# A nanobody against a charged patch of a P2X7-like protein

A surface where acidic side chains sit next to arginines poses an awkward problem for a binder. A charge that pairs with one neighbor may repel the next, and any polar group buried on binding needs a partner to replace the water it loses. The target here, a chordate P2X purinoceptor 7-like protein or possibly one domain of it, presented such a surface across helices and loops.

Target sequence: MDWCTCGNCVDHRKVKENVCCREQMRVCERREKEPGIDCITQHHGSPQVCLAVDVLETAYFAYRDHYGVTFGNDWKRYTAYRQFVRWCYEFLGKKNRVTLPSCTVAAIRNHFPSPDYTGFREADD

Starting nanobody: EVQLVESGGGLVQAGESLRLSCAASGSTSGIVLMGWYRQPPGKQREGVAAINRRGVISYAESVKGRFAISKANAKNTVYLQMNSLRPEDTAVYYCKVSIKRHDYWGQGTQVTVSS

Modelled complex:
Amino acid sequence: MDWCTCGNCVDHRKVKENVCCREQMRVCERREKEPGIDCITQHHGSPQVCLAVDVLETAYFAYRDHYGVTFGNDWKRYTAYRQFVRWCYEFLGKKNRVTLPSCTVAAIRNHFPSPDYTGFREADD
Amino acid sequence: EVQLVESGGGLVQAGESLRLSCAASGSTSGIVLMGWYRQPPGKQREGVAAINRRGVISYAESVKGRFAISKANAKNTVYLQMNSLRPEDTAVYYCKVSIKRHDYWGQGTQVTVSS
Repeated sequence: MDWCTCGNCVDHRKVKENVCCREQMRVCERREKEPGIDCITQHHGSPQVCLAVDVLETAYFAYRDHYGVTFGNDWKRYTAYRQFVRWCYEFLGKKNRVTLPSCTVAAIRNHFPSPDYTGFREADD
Repeated sequence: EVQLVESGGGLVQAGESLRLSCAASGSTSGIVLMGWYRQPPGKQREGVAAINRRGVISYAESVKGRFAISKANAKNTVYLQMNSLRPEDTAVYYCKVSIKRHDYWGQGTQVTVSS
């Protein structure tokens, strides 16, 4: 893929969702705090904030507003997407949206498999 | 091989403006991000503004509404218009150009804003 320079992107169904972490300033800024890595998913903090179930559960309670009980991996994916945005963009403000990089979405999906594609929709805040 | 030519820094008073420019030349096929970082005295380098190959612009929160990034694609040049400058904007400003897996950095341009 000629648009992928981090080495860990995948093609998603919507072309506008094919964004490399290396073309997003705030993601690059986070990556650059750890020398010697090419991709944001290689940052030691990425699995801690996006893949650790206890961290996601705690964040889910903090982010959850009117949710009912959910099962499977959908809440973990949704929470991980929001965690990534907070980790890289900090205080983004209401109504502001950013596209998650393809590599991060792939890492989250692979770690939390689901029969339905729930990727970018839950991360739009 | 890629060369970056920066210009436009200097000493100004608070409330004044500066415009930085950075031109990339050489093997510039595949530019994915162009932007500006700064290193304030005694602090780590931080992102200021960037524009990607799709034209999506990002700003640090501290400069939103005061700084404007733009690019001239035909010249592989990125500009930073810095308005309403404050003493806390004092830093060395670095141009960064990302091409494929390589990041290229300019030599740095001092911007000093006095009270």

All structures and outcomes were computed, with no confirmation by experiment. Residues are numbered sequentially along each chain, without an antibody numbering scheme.

At the start, the nanobody's CDR1 and CDR2 loops gathered around target E23, with CDR2 also lying against target M25. CDR3 faced target R22, R31, E32 and D38. A script chose the mutations, and each variant was built on the running best and compared with it.

## CDR2 and the charges of CDR3

The first variant carried N52S in CDR2, and the predicted call was enhanced binding. Binder N52 had packed against target E23, which the shorter serine only grazed. Meanwhile binder R54 gained packing on E23, and framework Y37 settled against target E29. A smaller residue may have let its neighbors seat better. N52S became part of the running best.

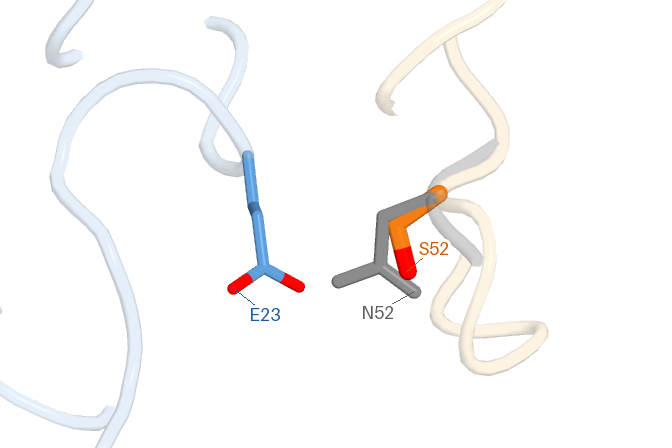
N52S beside target E23, with the old side chain in gray, the new one in orange and target residues in blue. These views use one predicted model apiece and draw its polar contacts as dashes; only those that persist from model to model count as bonds in the text.

K96L and R101Y, both in CDR3, greatly weakened the modelled interface, leaving no reliable pose. Binder K96 had formed a salt bridge with target E32, despite lying near R31. Binder R101 had paired with target D38 and hydrogen-bonded to the backbone of T5 and C6. Losing two positive charges opposite acids was a plausible cause, though their shares could not be separated.

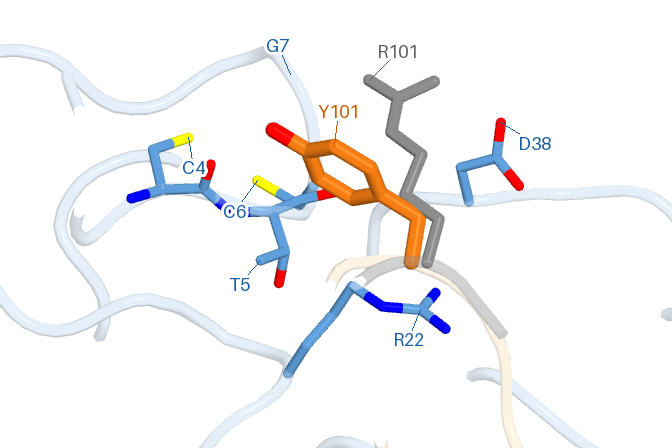
R101Y, laid onto the earlier design's pose, with target T5, C6, R22 and D38.

With S52H in CDR2 and D103W in CDR3, affinity was expected to fall steeply. Binder D103 had formed salt bridges with target R22 and R31 while sitting close to the like-charged E32. The variant put rings in place of two small polar residues and could not be docked with confidence, so crowding at either site was only a guess.

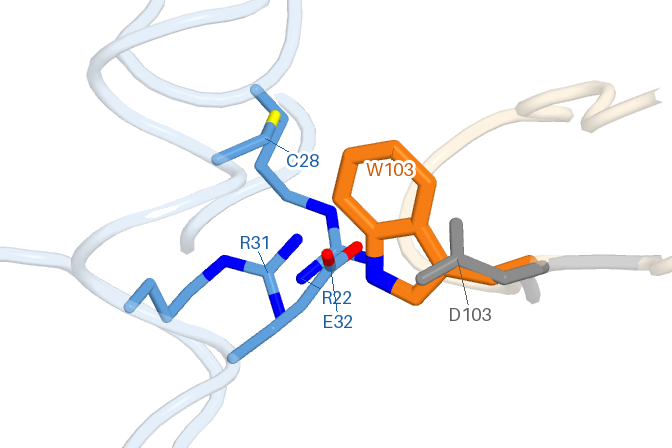
D103W, laid onto the earlier design's pose, with target R22, C28, R31 and E32.

## CDR1 against T5, R22 and E23

Taken on its own, V32L in CDR1 appeared to disfavor binding in the model. Valine had only brushed target T5, R22 and E23, whereas leucine packed on all three. However, binder R54 lost its packing on E23, and R101 lost its hydrogen bond to the target's C6 backbone. In this setting, the extra contact seemed to come at the expense of the other loops.

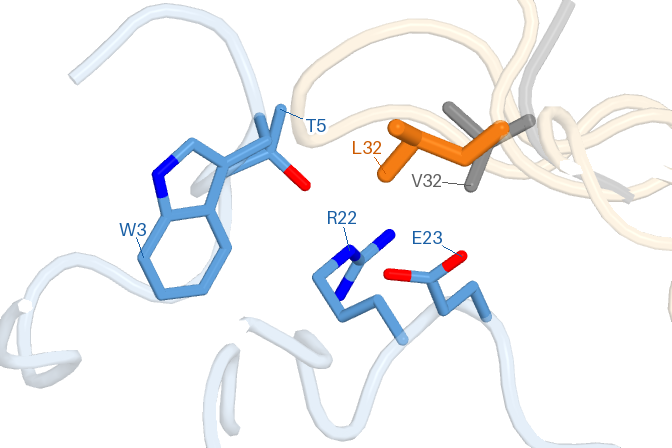
V32L among target W3, T5, R22 and E23.

L33N, placed in the running best, shifted predicted binding sharply for the worse, and no dependable pose emerged. Binder L33 had packed on target E23. Even glutamate has a stretch of nonpolar carbon that leucine can cover, and a shorter, polar asparagine was probably a poor substitute.

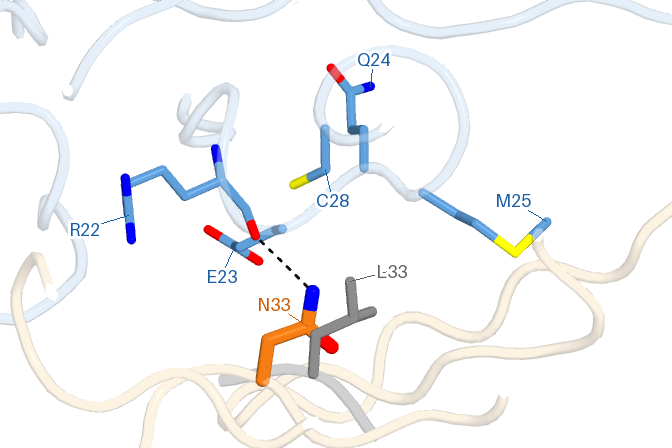
L33N near target R22, E23, M25 and C28.

## The basic residues facing D38 and E23

For R101K in CDR3, predicted binding moved in neither direction to any real extent. Lysine kept the salt bridge to target D38, the packing on T5 and the main-chain hydrogen bond to R22. It gave up arginine's bonds to the T5 and C6 backbone, suggesting that these mattered little while the charge remained. The running best kept R101.

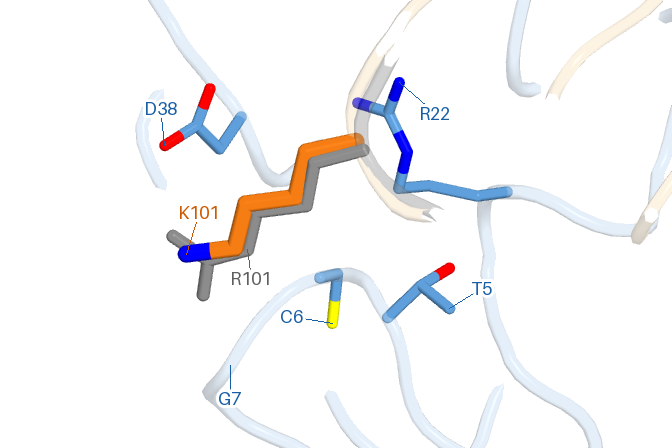
R101K with target T5, C6, R22 and D38.

Next came A50V with R54N, both in CDR2, and the prediction was reduced binding. Valine packed on target M25 as alanine had. Asparagine, however, lost the salt bridge to target E23 and the hydrogen bond to the N18 backbone that binder R54 had made. Binder V32 and R53 gained some packing, while Y37 lost its hold on target E29. The missing charge offered the readiest explanation, but A50V could have contributed.

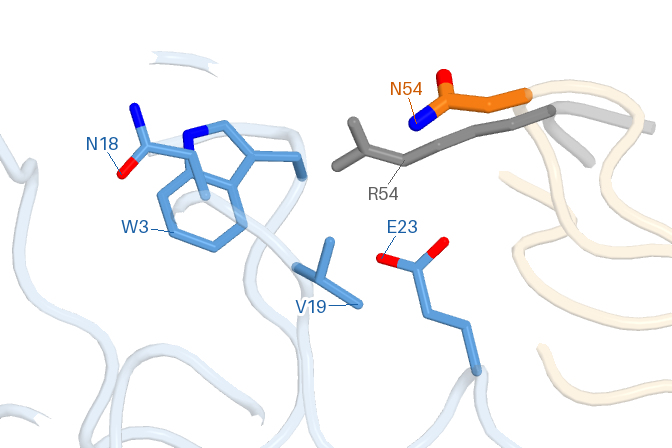
R54N with target W3, N18, V19 and E23.

## CDR3 beside R31 and E32

V32L in CDR1 together with D103N in CDR3 strengthened the interface, according to the model. Binder N103 gave up aspartate's salt bridges to target R22 and R31, but hydrogen-bonded to E32 where there had been a like charge. Binder L32 now packed only on target T5. The contacts shifted more widely too: binder S52 and Y37 gained hydrogen bonds to target E23 and E29, while R53 lost its salt bridge to E23 and G47 its bond to E29.

Because V32L alone had fared worse, D103N made the difference when leucine was present, perhaps by relieving repulsion from target E32. Both mutations were carried forward.

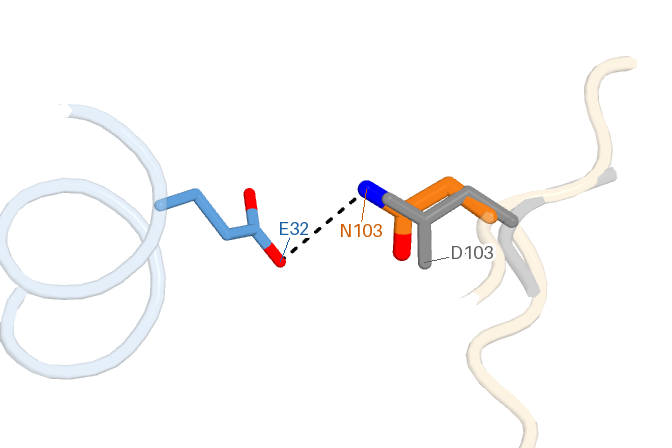
D103N beside target E32, with the old binder laid onto the new pose.

With I99V in CDR3, affinity was expected to hold roughly steady. Neither side chain made lasting contact with the target, so trimming one carbon probably had little to disturb. The running best retained I99.

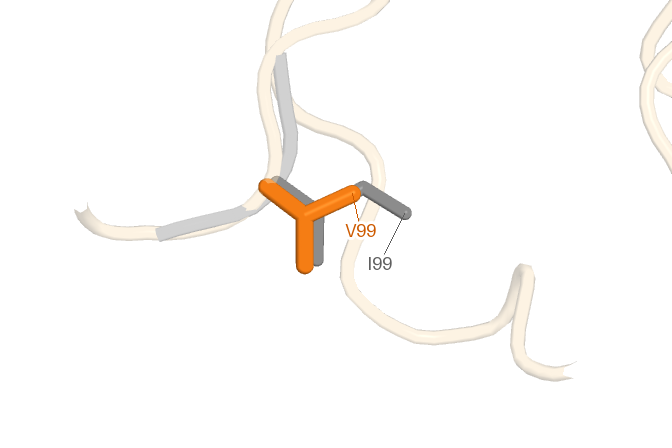
I99V, with no target residue close enough to be drawn.

## The rim of E23 and the far side of the site

Taken together, S52Y in CDR2 and N103R in CDR3 appeared strongly to disfavor binding, with no trustworthy pose predicted. Binder S52 and N103 had been hydrogen-bonded to target E23 and E32, respectively. Tyrosine may have been too bulky, and arginine, though able to pair with E32, may have met repulsion from target R22 and R31.

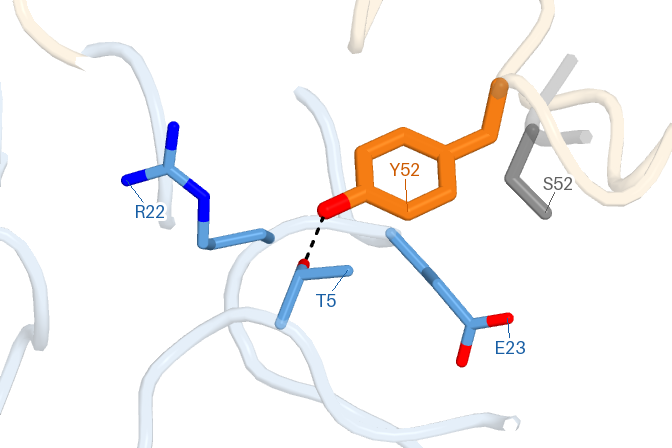
S52Y near target T5, R22 and E23.

Putting S52P in CDR2 and R101Y in CDR3 also shifted predicted binding far downward and left the pose uncertain. Proline had no hydroxyl to offer target E23 and could have distorted the loop. Binder R101, which by now lay against target G36, had still been paired with D38, a salt bridge that tyrosine could not make. Either change might have been enough.

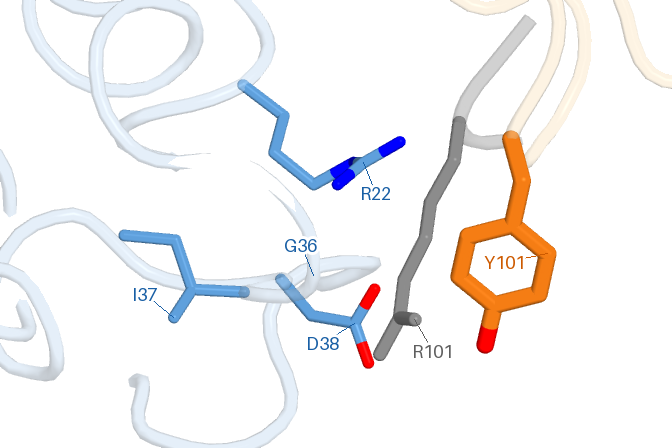
R101Y, laid onto the earlier design's pose, with target R22, G36, I37 and D38.

For L32M in CDR1, the direction of predicted binding was steeply downward. Methionine packed on target T5 just as leucine had, and binder R101 even regained hydrogen bonds to target T5, C6 and R22. But binder S52 lost its hydrogen bond and packing with target E23, and V56 lost its packing there too. A loosened CDR2 was the likely cost, although the contacts did not reveal why methionine caused it.

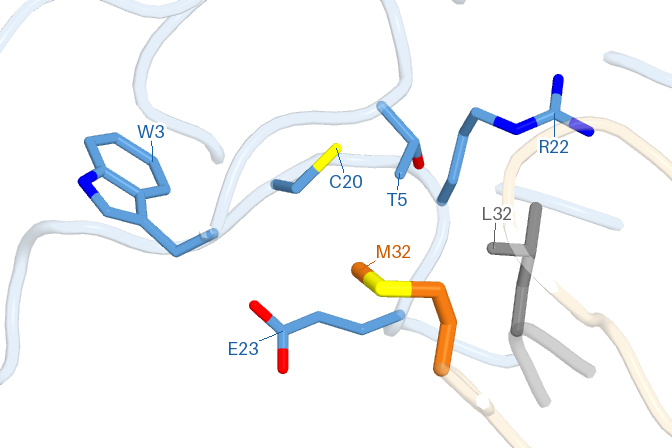
L32M among target W3, T5, R22 and E23.

The CDR2 pair R53A and R54K drew a prediction of reduced binding. Binder R53 had only skimmed target D2 and T5, and alanine made no stable contact. K54 preserved the salt bridge to target E23 and the bond to the N18 backbone, but lost the packing on W3. Arginine's flat guanidinium may suit tryptophan better, though removing R53's charge from an acidic neighborhood could also have hurt.

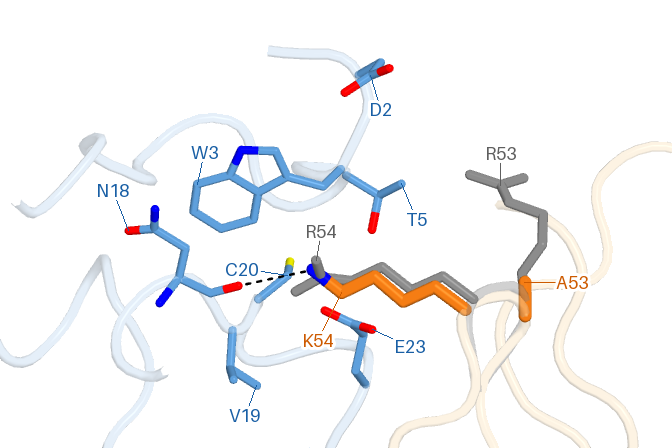
R54K and R53A near target D2, W3, T5, N18 and E23.

S52N and N103D restored two starting residues, and the model reported a much weaker interface with no settled pose. The mutations replaced the binder's hydrogen-bond partners for target E23 and E32, and returned a negative charge beside E32. This variant was simply the starting nanobody plus V32L, which suggested that the leucine depended on the changes around it.

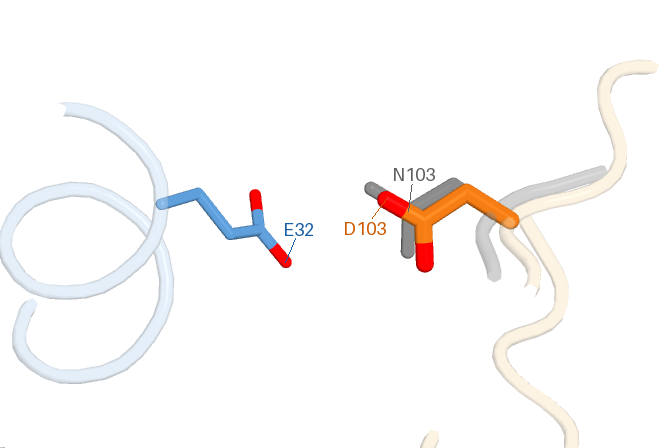
N103D, laid onto the earlier design's pose, beside target E32.

## The contacts around M25 and R22

With S58V in CDR2 and R101L in CDR3, affinity was expected to drop sharply, and no convincing pose was found. Binder S58 had packed on target M25 and hydrogen-bonded to its backbone. Valine lacked the hydroxyl, and leucine at 101 lacked a charge for target D38. Both mutations traded polar partners for hydrocarbon, so neither could be singled out.

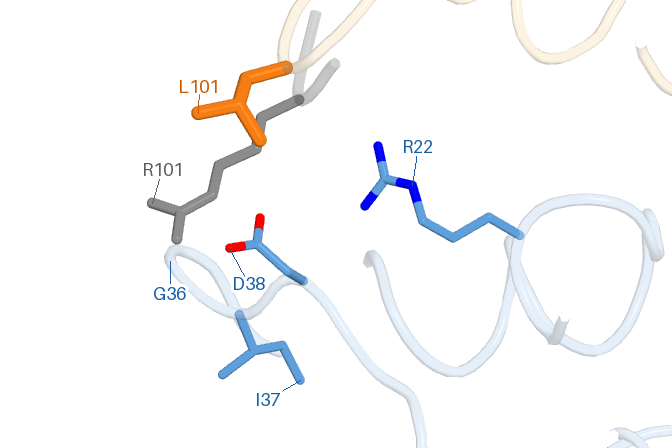
R101L, laid onto the earlier design's pose, with target R22, G36, I37 and D38.

In combination, S52Y in CDR2 and K96L in CDR3 appeared to disfavor predicted binding heavily, again without a credible pose. They removed the serine bonded to target E23 and the lysine paired with target E32. Each had appeared in another poorly ranked pair, which cast suspicion on both without isolating either.

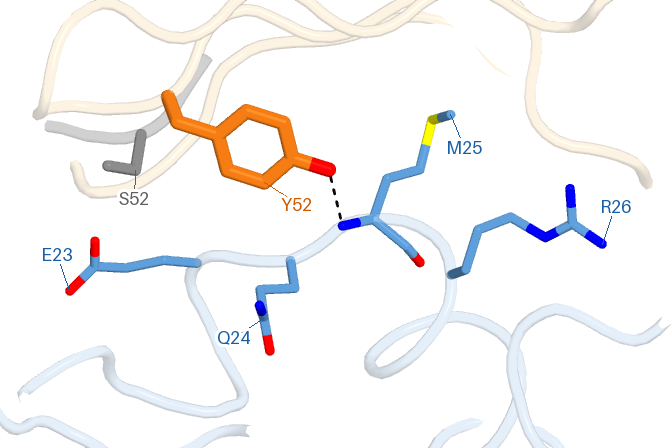
S52Y near target E23, Q24, M25 and R26.

L32Y in CDR1 and H102S in CDR3, when placed in the running best, shifted predicted binding favorably. Tyrosine kept the packing on target T5, added packing on R22 and hydrogen-bonded to R31, while binder L33 gained contact with target C28. A ring tipped with a hydroxyl can offer arginine both a flat surface and a polar partner. Neither residue at binder position 102 made steady contact, though an indirect contribution from H102S remained possible. Both mutations were kept.

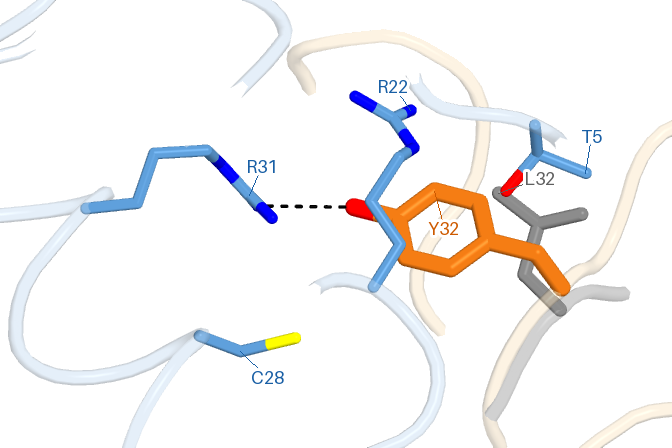
L32Y with target T5, R22, C28 and R31.

## What the target asks of a binder

The best design overall carried V32Y, N52S, H102S and D103N. It ranked far above the starting nanobody, with a confidently predicted interface.

Final nanobody: EVQLVESGGGLVQAGESLRLSCAASGSTSGIYLMGWYRQPPGKQREGVAAISRRGVISYAESVKGRFAISKANAKNTVYLQMNSLRPEDTAVYYCKVSIKRSNYWGQGTQVTVSS

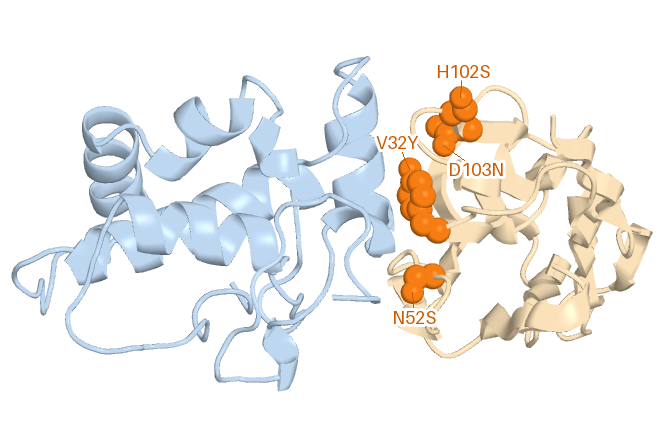
The final complex, with the target in pale blue, the binder in pale orange and side chains that differ from the start as orange spheres.

The predictions favored surrounding target E23 with a hydrophobic L33, a small hydrogen-bonding S52, a packing V56 and a positively charged R54 that also reached target W3. Binder A50 and S58 covered target M25, and framework Y37 engaged target E29. In CDR3, the favored designs kept K96 opposite target E32 and a positive charge at 101 opposite D38, where lysine did about as well as arginine when tested. Near the target's arginines, the model preferred neutral polar groups: tyrosine at binder position 32 and asparagine at 103.

The clearest predicted liabilities were asparagine at binder position 33, methionine at 32 and, with leucine at 32, aspartate at 103. Rings at 52, large residues at 103 and uncharged residues at 54, 96 or 101 also looked worth avoiding, although that evidence came only from paired mutations.